The binder, an antibody Fv, covers a surface of a bacterial very short patch repair endonuclease that combines a helical stretch near the C terminus with a neighbouring loop and the edge of a strand. The surface is rich in acidic side chains, interspersed with basic and nonpolar ones. All structures described here are models, and every effect on binding comes from a calculation on the interface rather than from an experiment.

Target sequence: MSQIKGRNTKPEVALRKSLWAMGFRHRIKNKLPGKPDFVYPSFKTVVFVDGCFWHRCPEHYQPPRTRAEFWENKISGNVNRDRKNDRLLKEQGWLVIRVWEHEIKESLADCAERLVAILSDRKAKYSPANGL

Starting design: VH: DVQLQESGPSLVKPSQTLSLTCSVTGDSIDDNVVSWIRKFPGNRLEYMGYVNKEGGTFYNPSLKSRISITRDTSKNQYYLDLNSVTTEDTATYYCANRKGYYWGQGTLVTVSA VL: DIVLTQSPATLSVTPGNSVSLSCRASQSLYAEFHWYQQKSHESPRLLIKYTRFLKSGIPSRFSGSGSGTDFTLSINSVETEDFGMYFCQQSLSEAKTFGGGTKLEIK

Predicted starting complex, target first:
Amino acid sequence: MSQIKGRNTKPEVALRKSLWAMGFRHRIKNKLPGKPDFVYPSFKTVVFVDGCFWHRCPEHYQPPRTRAEFWENKISGNVNRDRKNDRLLKEQGWLVIRVWEHEIKESLADCAERLVAILSDRKAKYSPANGL
Amino acid sequence: DVQLQESGPSLVKPSQTLSLTCSVTGDSIDDNVVSWIRKFPGNRLEYMGYVNKEGGTFYNPSLKSRISITRDTSKNQYYLDLNSVTTEDTATYYCANRKGYYWGQGTLVTVSA
Amino acid sequence: DIVLTQSPATLSVTPGNSVSLSCRASQSLYAEFHWYQQKSHESPRLLIKYTRFLKSGIPSRFSGSGSGTDFTLSINSVETEDFGMYFCQQSLSEAKTFGGGTKLEIK
């Protein structure tokens, strides 16, 4: 039996490949705050693909039923860390985009349209000489 | 392939609770989130809030103390309750999926003594 | 709240001519911006998603443009079925808001 992973092992892979096919060539490896899932260094834009449970997704979050204090503290820590990392990235001149995993699973095409609109506008207006 | 339909009373007295039902038929809504929107006389649209498939809600702050949005997954129905209505709550009420791809036909609710 | 200001409030046009409708936001929306049409006695219909992408089934005479705070809906060669209300909508915040609408009417 092959050990080959199934197609679209992660929603983020499906999204970034779709954007690549539309001309937006990403990088994965980075040392930026929060370790964005993929980045566009040439116009300083980062993308996070957030899991619904760990990041308090408005559509899927439900308070834990058991050991609620433990899990609520862990989830709150993730949300606070997201806010801190977003601020750090913005202070360094990065545009920060966040996409929920469930949004990608629901409609890859809609997510790609949304991001193409954002990326196209950012790329057209970005100037490295100004830093912002 | 997805149909939404609002139902409920067309006339409600001031200070009462306006209660509406959104019935969803056909294939499952892709995002599993039902929103309520109303249109006032004069064509102003107001987003009221949503309920997600897990029962989580968002309410427009302008309505927060008066609004409740709930669901019954076994009936594929979604409910809007708006408490303490006044004549200013007279509007056509719509339910829709989160993306706005599917809307009900709308139901006019008049609040009058 | 994010305020959307639509102009003009009413636009009279002879079928066959082209028009542009404006929507201005009180803050930058990036791509979280959409256009709806509502004809008399009908529900709103999504026309354009994320500033510029036509919803499936919408005629290509409709197009959207703009970024930041200034957005435009263009209708090339208006047809009689196009008369009605047009609303812009932002989805940047969970407290979504709509513009006040532009009525497109026959001249």
């Amino acid at each position: 039996m092959s050990q080959i992973k199934g197609r679209n092992t992660k929603p983020e892979v499906a999204l970034r490949k779709s954007l690549w096919a539309m001309g937006f060539r990403h990088r994965i490896k980075n040392k930026l705050p929060g370790k964005p899932d993929f980045v566009y260094p040439s116009f300083k834009t980062v993308v996070f693909v957030d899991g619904c449970f760990w990041h308090r997704c408005p559509e899927h979050y439900q308070p834990p039923r058991t050991r609620a204090e433990f899990w609520e503290n862990k989830i709150s820590g993730n949300v606070n860390r997201d806010r801190k990392n977003d601020r750090l990235l913005k202070e360094q001149g990065w545009l920060v985009i966040r996409v929920w995993e469930h949004e990608i699973k629901e409609s890859l095409a809609d997510c790609a349209e949304r991001l193409v609109a954002i990326l196209s506008d950012r790329k057209a207006k970005y100037s490295p000489a100004n830093g912002l | 392939d997805v149909q939404l339909q609002e139902s409920g009373p067309s006339l409600v007295k001031p200070s009462q609770t306006l209660s509406l039902t959104c019935s969803v038929t056909g294939d499952s809504i892709d995002d599993n989130v039902v929103s309520w929107i109303r249109k006032f006389p004069g064509n102003r649209l107001e987003y009221m809030g949503y309920v997600n498939k897990e029962g989580g809600t968002f309410y427009n702050p302008s309505l927060k103390s008066r609004i409740s949005i709930t669901r019954d997954t076994s009936k594929n129905q979604y409910y809007l309750d708006l408490n303490s209505v006044t004549t200013e709550d007279t509007a056509t009420y719509y339910c829709a999926n989160r993306k706005g791809y599917y809307w009900g036909q709308g139901t006019l609710v008049t609040v009058s003594a | 709240d994010i305020v959307l200001t639509q102009s003009p409030a009413t636009l009279s046009v002879t079928p066959g001519n082209s028009v542009s409708l404006s929507c201005r936001a009180s803050q930058s929306l990036y791509a979280e911006f959409h256009w709806y049409q509502q004809k008399s006695h009908e529900s709103p219909r999504l026309l354009i998603k994320y500033t510029r992408f036509l919803k499936s089934g919408i005629p290509s005479r409709f197009s959207g443009s703009g970024s930041g705070t200034d957005f435009t809906l263009s209708i090339n060669s208006v047809e009689t079925e196009d008369f009605g209300m047009y609303f812009c909508q932002q989805s940047l915040s969970e407290a979504k808001t709509f513009g006040g609408g532009t009525k497109l009417e026959i001249k």

Heavy-chain residues carry the prefix H:, light-chain residues carry L:, and target residues have no prefix. Numbering is sequential along each chain and follows no antibody scheme. In the starting design, the heavy chain faces the P58 to H60 loop and the helical acids E106 and D110. The light chain lies along the helical surface from D110 to K125 and also reaches L95 in the strand. Each mutant is built on the running best, initially the starting design, and compared with it.

The double mutant H:R98N/H:K99N, in CDR-H3, is predicted to impair binding severely. Beforehand, H:R98 rests against E59 and forms salt bridges with E59 and E106, while H:K99 pairs with E106 and D110. The mutant cannot be placed on the target with confidence, so its contacts are unknown. Asparagine is shorter than either original residue and uncharged, and the likely cost is the loss of positive charge opposite a cluster of carboxylates. The effect cannot be divided between the two positions, and neither mutation is kept.

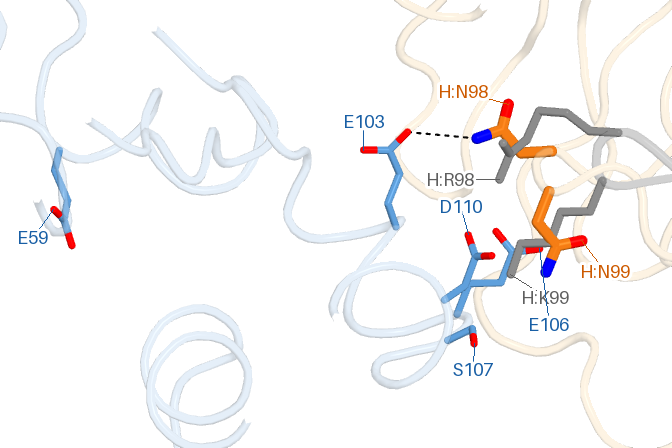
H:R98N and H:K99N with target residues E59, E103, E106, S107 and D110; in the close-ups, old side chains are gray, new ones orange and target residues blue. In every panel, a dashed line is a polar contact in that particular model; the discussion ignores those that don't recur across predictions.

With L:Y30L and L:E32L together in CDR-L1, computed binding goes up. L:Y30 lies against L95, whereas its leucine replacement only grazes L95, I118 and D121. L:L32 gives up the glutamate's salt bridge with R114 but stays against that residue and adds contact with I118. Elsewhere, L:Y50 gains a hydrogen bond to D110 and L:R52 gains one to S120, while the contacts of H:R98 with E59, L:R52 with A117 and L:S67 with D121 are lost. A plausible reading is that the aliphatic part of R114 and the side chain of I118 form a patch better suited to leucine than to a carboxylate, although neither mutation is tested alone. Both are carried forward in the new running best.

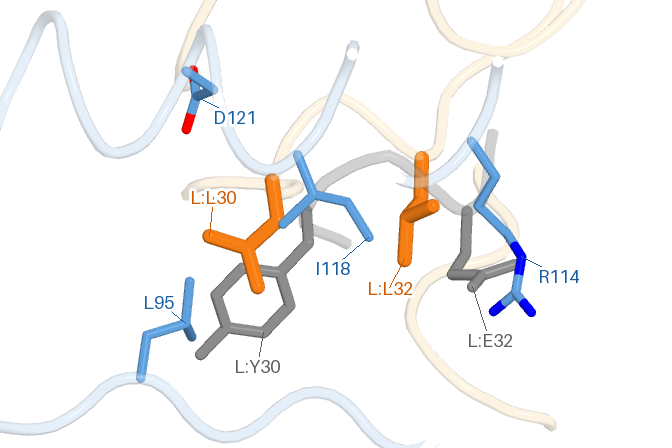
L:E32L and L:Y30L with target residues L95, R114, I118 and D121.

The L:A31P/L:Y50S mutant scores far below the running best. L:A31, in CDR-L1, sits against A117. L:Y50, in CDR-L2, hydrogen-bonds to D110 and lays its ring across D110, E113 and R114. No reliable bound arrangement emerges for the mutant. Serine lacks the ring and the reach of tyrosine, and proline restricts the backbone of a loop that lies close to the helix, so either mutation could be responsible. Both are discarded.

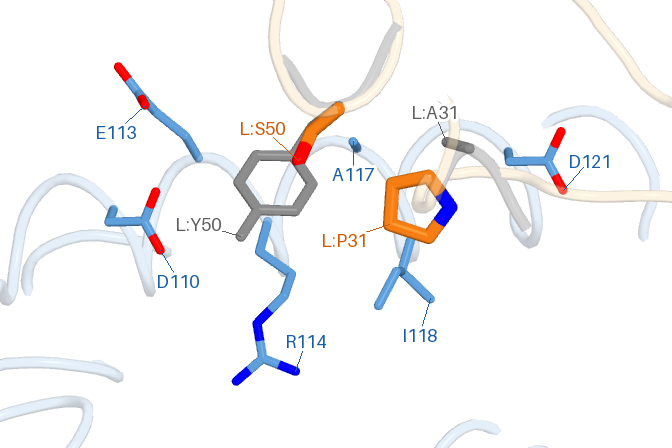
L:Y50S and L:A31P, laid onto the earlier design's pose, with target residues D110, E113, R114, A117, I118 and D121.

Combining H:Y101K with L:L30F is predicted to impair binding. H:Y101, in CDR-H3, hydrogen-bonds to D110, but the lysine makes no lasting contact with the target, despite a charge that might seem to suit this acidic region. L:F30 brushes L95, I118 and D121 as the leucine does, and also A117, without settling firmly against any of them. The lost hydrogen bond is a possible cause, though a cost from the bulkier residue at L:30 cannot be excluded. The running best is unchanged.

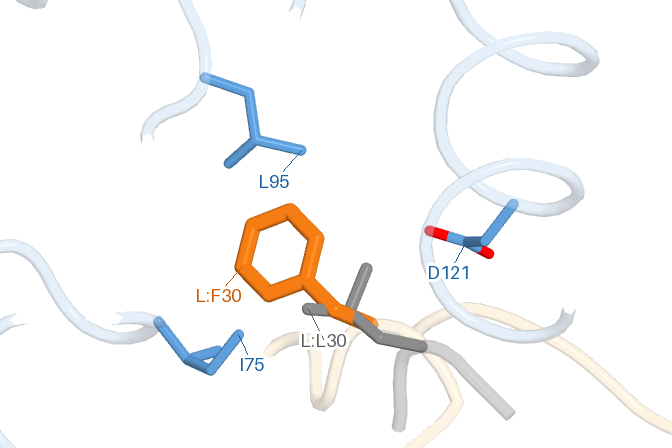
L:L30F with target residues I75, L95 and D121.

H:R98M leaves computed binding about the same. In the running best, H:R98 no longer has a stable contact with the target, and methionine makes none either. The charge at this position therefore appears dispensable in this background. That hints that H:K99 matters more in the double asparagine mutant, but the backgrounds differ and H:K99 is never changed alone. The arginine stays.

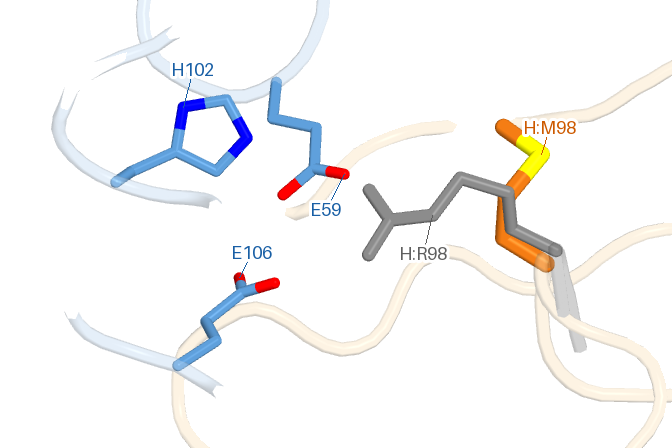
H:R98M with target residues E59, H102 and E106.

The CDR-L2 mutant L:R52L scores level with the running best. The arginine hydrogen-bonds to S120, whereas the leucine has no persistent partner on the target. The bond seems to be worth little, as is common for polar contacts at the edge of an interface, where water can satisfy both groups. The mutation is not adopted.

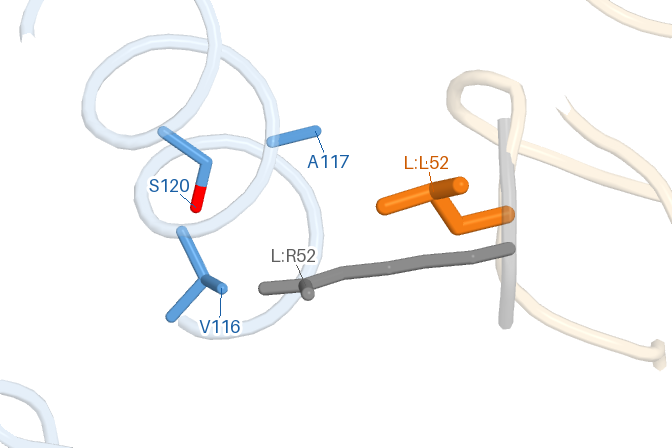
L:R52L with target residues V116, A117 and S120.

When H:R98Y is paired with L:L30S, computed binding goes down. The tyrosine makes slight contact with E59, where the arginine has no stable partner. The serine remains loosely in touch with I118 and D121 but no longer reaches L95. A small polar residue at L:30 may give up useful nonpolar contact, or an aromatic ring may fit poorly at H:98 where flexible methionine is tolerated. The mutant does not distinguish these possibilities and is set aside.

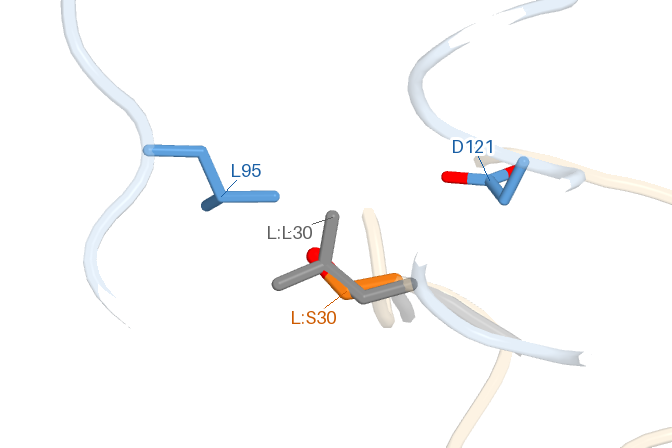
L:L30S with target residues L95 and D121.

L:R52Q is predicted to have little effect on binding. Glutamine loses the hydrogen bond to S120 and only skims V116. Charged, nonpolar and neutral polar side chains thus perform similarly at this position, which supports the view that it contributes little. L:R52 is retained.

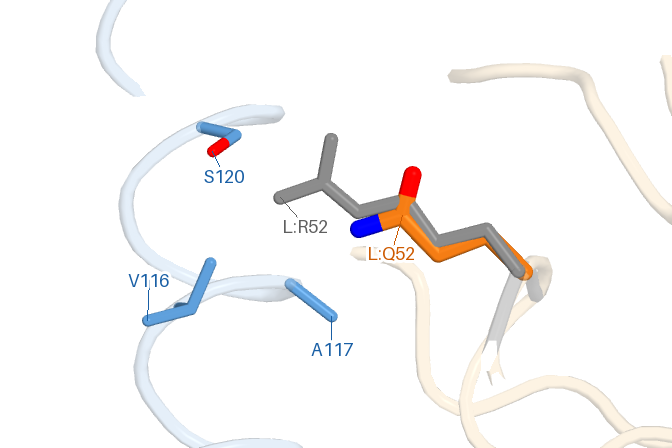
L:R52Q with target residues V116, A117 and S120.

The L:F53W mutant, also in CDR-L2, scores below the running best. Tryptophan lies against E113 and V116 just as phenylalanine does, but the binder shifts on the target. H:Y50 gains contact with E59, including a hydrogen bond, and L:A31 comes against D121. In exchange, the L:K49 salt bridge and L:Y50 hydrogen bond to D110 disappear, as does the bond from L:R52 to S120. The larger indole probably fits only by displacing the light chain, and the new contacts do not appear to compensate for the weakened hold on D110. Phenylalanine is kept.

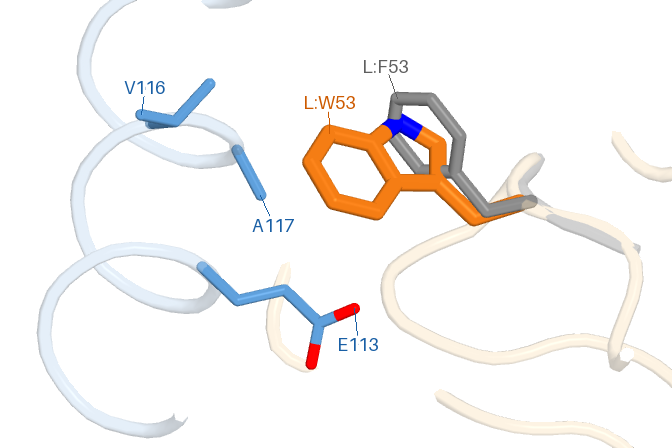
L:F53W, with the old binder laid onto the new pose, and target residues E113, V116 and A117.

H:D31A together with L:Y50S is predicted to impair binding. H:D31, in CDR-H1, has only a glancing contact with E59, and alanine has no stable one. L:S50 keeps none of the tyrosine's interactions with D110, E113 and R114. The binder moves, bringing H:Y50 against P58 and H:R98 against E59, and allowing a backbone hydrogen bond from L:L30 to R114. The contacts of L:A31 with A117, L:L32 with I118 and L:R52 with S120 are lost. Removal of the tyrosine is the likelier cause, given how much more of the target it touches, but it is not isolated here. Neither mutation is carried forward.

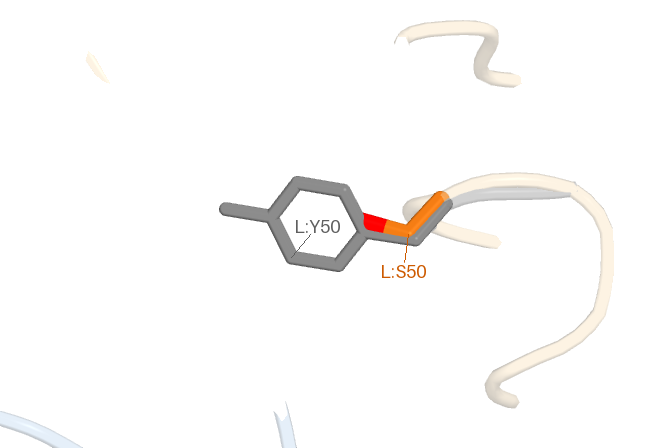
L:Y50S, with the old binder laid onto the new pose and no target residue near enough to be drawn.

With L:Y50Q alone, computed binding goes down sharply. Glutamine still lies against R114 but loses the hydrogen bond to D110 and the contact with D110 and E113. This single mutation shows that the predicted interface depends heavily on L:Y50. Tyrosine presumably suits the site because its ring covers the stems of several charged side chains while its hydroxyl reaches a carboxylate, a combination that neither glutamine nor serine offers. The contacts do not explain why the drop is larger than for H:D31A/L:Y50S. The tyrosine stays.

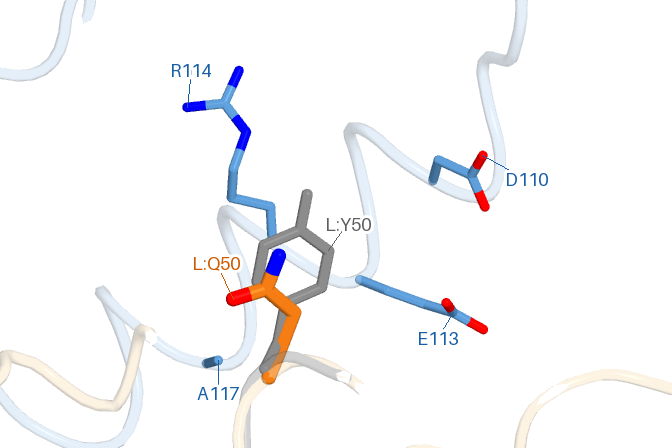
L:Y50Q with target residues D110, E113, R114 and A117.

L:A31G is predicted to improve binding. The alanine rests against A117, whereas glycine makes only light contact with A117 and D121. The L:K49 salt bridge with D110 and the L:R52 hydrogen bond to S120 are also lost, so the contacts do not account for the gain. Removing the methyl group may ease a tight fit against the helix, or glycine may let CDR-L1 adopt a more favorable backbone conformation. Either idea is compatible with the poor score of the proline-containing double mutant. This mutant becomes the running best.

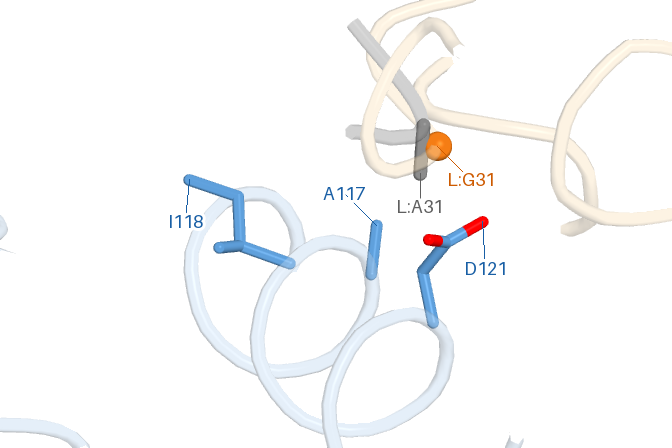
L:A31G with target residues A117, I118 and D121.

The H:D31S mutant scores about the same as the new running best. Here the aspartate lies close to the like charges of E59 and E106. Serine removes that apposition and makes no lasting contact of its own, while L:L30 settles against I118. Any repulsion from the aspartate is apparently mild, perhaps because solvent and nearby basic residues screen it. The mutation is not kept.

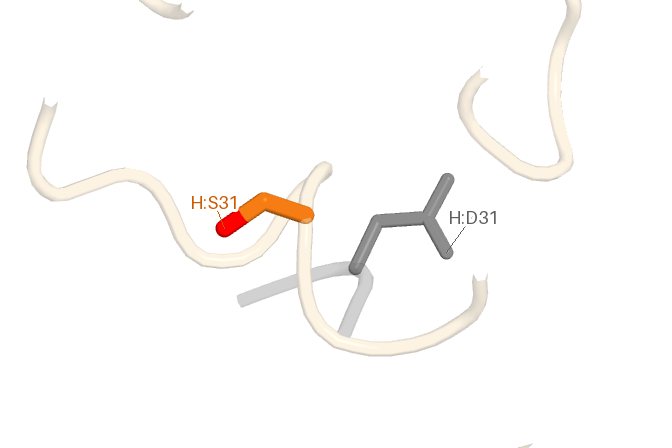
H:D31S, with the old binder laid onto the new pose and no target residue near enough to be drawn.

For L:L30E, computed binding goes down. The leucine lightly touches L95, A117, I118 and D121, and the glutamate keeps these loose contacts except the one with L95. A carboxylate is probably unwelcome beside D121 and among nonpolar side chains. The double mutants with serine or phenylalanine here also score lower, which is consistent with a preference for a medium-sized nonpolar residue, though only glutamate is tested alone. Leucine is retained.

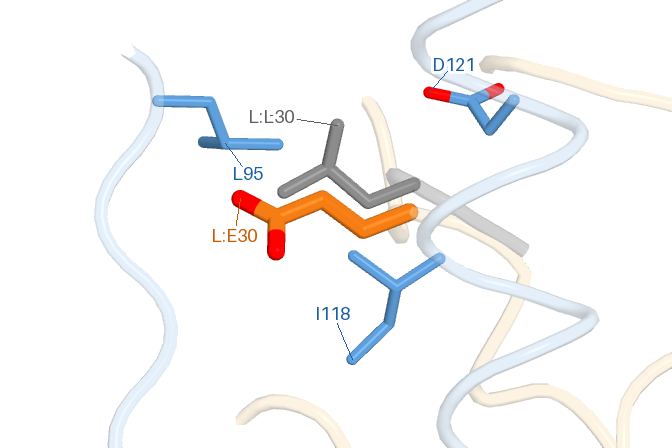
L:L30E with target residues L95, I118 and D121.

H:V33Y in CDR-H1, combined with H:F58T in CDR-H2, is predicted to leave binding essentially unchanged. The tyrosine preserves the valine's contact with E59 and adds a hydrogen bond to it, and H:D31 is no longer close to E106. Neither phenylalanine nor threonine at H:58 engages the target steadily. The added bond may only repay the cost of stripping water from E59, or the two mutations may offset each other. Neither is adopted.

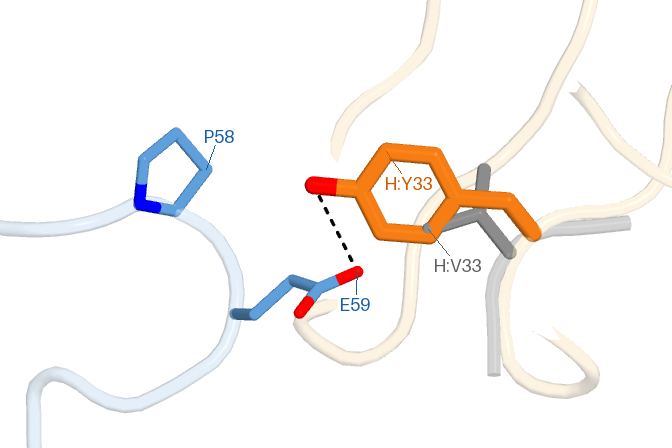
H:V33Y with target residues P58 and E59.

The best design overall carries L:Y30L, L:A31G and L:E32L, all in CDR-L1, with the heavy chain unchanged. It scores above the starting design, and its interface is predicted with moderate confidence.

Final design: VH: DVQLQESGPSLVKPSQTLSLTCSVTGDSIDDNVVSWIRKFPGNRLEYMGYVNKEGGTFYNPSLKSRISITRDTSKNQYYLDLNSVTTEDTATYYCANRKGYYWGQGTLVTVSA VL: DIVLTQSPATLSVTPGNSVSLSCRASQSLLGLFHWYQQKSHESPRLLIKYTRFLKSGIPSRFSGSGSGTDFTLSINSVETEDFGMYFCQQSLSEAKTFGGGTKLEIK

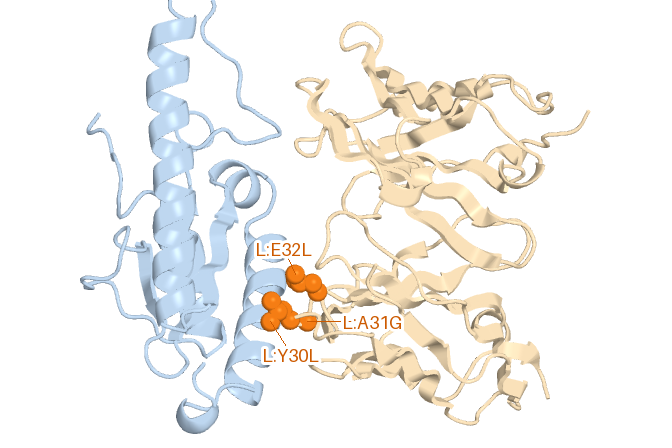
The whole final complex, with the target in pale blue, the binder in pale orange and the side chains that differ from the start as orange spheres.

The predictions favor a binder that covers the helical surface from D110 to I118 with aromatic and aliphatic side chains and places positive charge beside its acids. The clearest requirement is tyrosine at L:50, spanning D110, E113 and R114 and hydrogen-bonding to D110. Phenylalanine at L:53 suits E113 and V116. In CDR-L1, glycine is favored at L:31, together with the jointly introduced leucines at L:30 and L:32, the latter lying against R114 and I118. In the final model, H:K99 pairs with E106 and D110, H:R98 with E59, and the framework residue L:K49 with E113. H:V33, H:N52 and H:E54 meet the P58 to H60 loop, H:D30 touches E106, and the L:G68 backbone hydrogen-bonds to D121, although the individual worth of these contacts is not established.

The predictions argue against a smaller polar residue at L:50, tryptophan at L:53, an acid at L:30, and replacing both CDR-H3 basic residues with asparagine. Proline at L:31, lysine at H:101, tyrosine at H:98, and serine or phenylalanine at L:30 are suspect, but appear only in double mutants. L:R52Q, L:R52L, H:D31S and H:R98M are tolerated without predicted gain, and an added hydrogen bond or a relieved like charge does not by itself ensure better computed binding.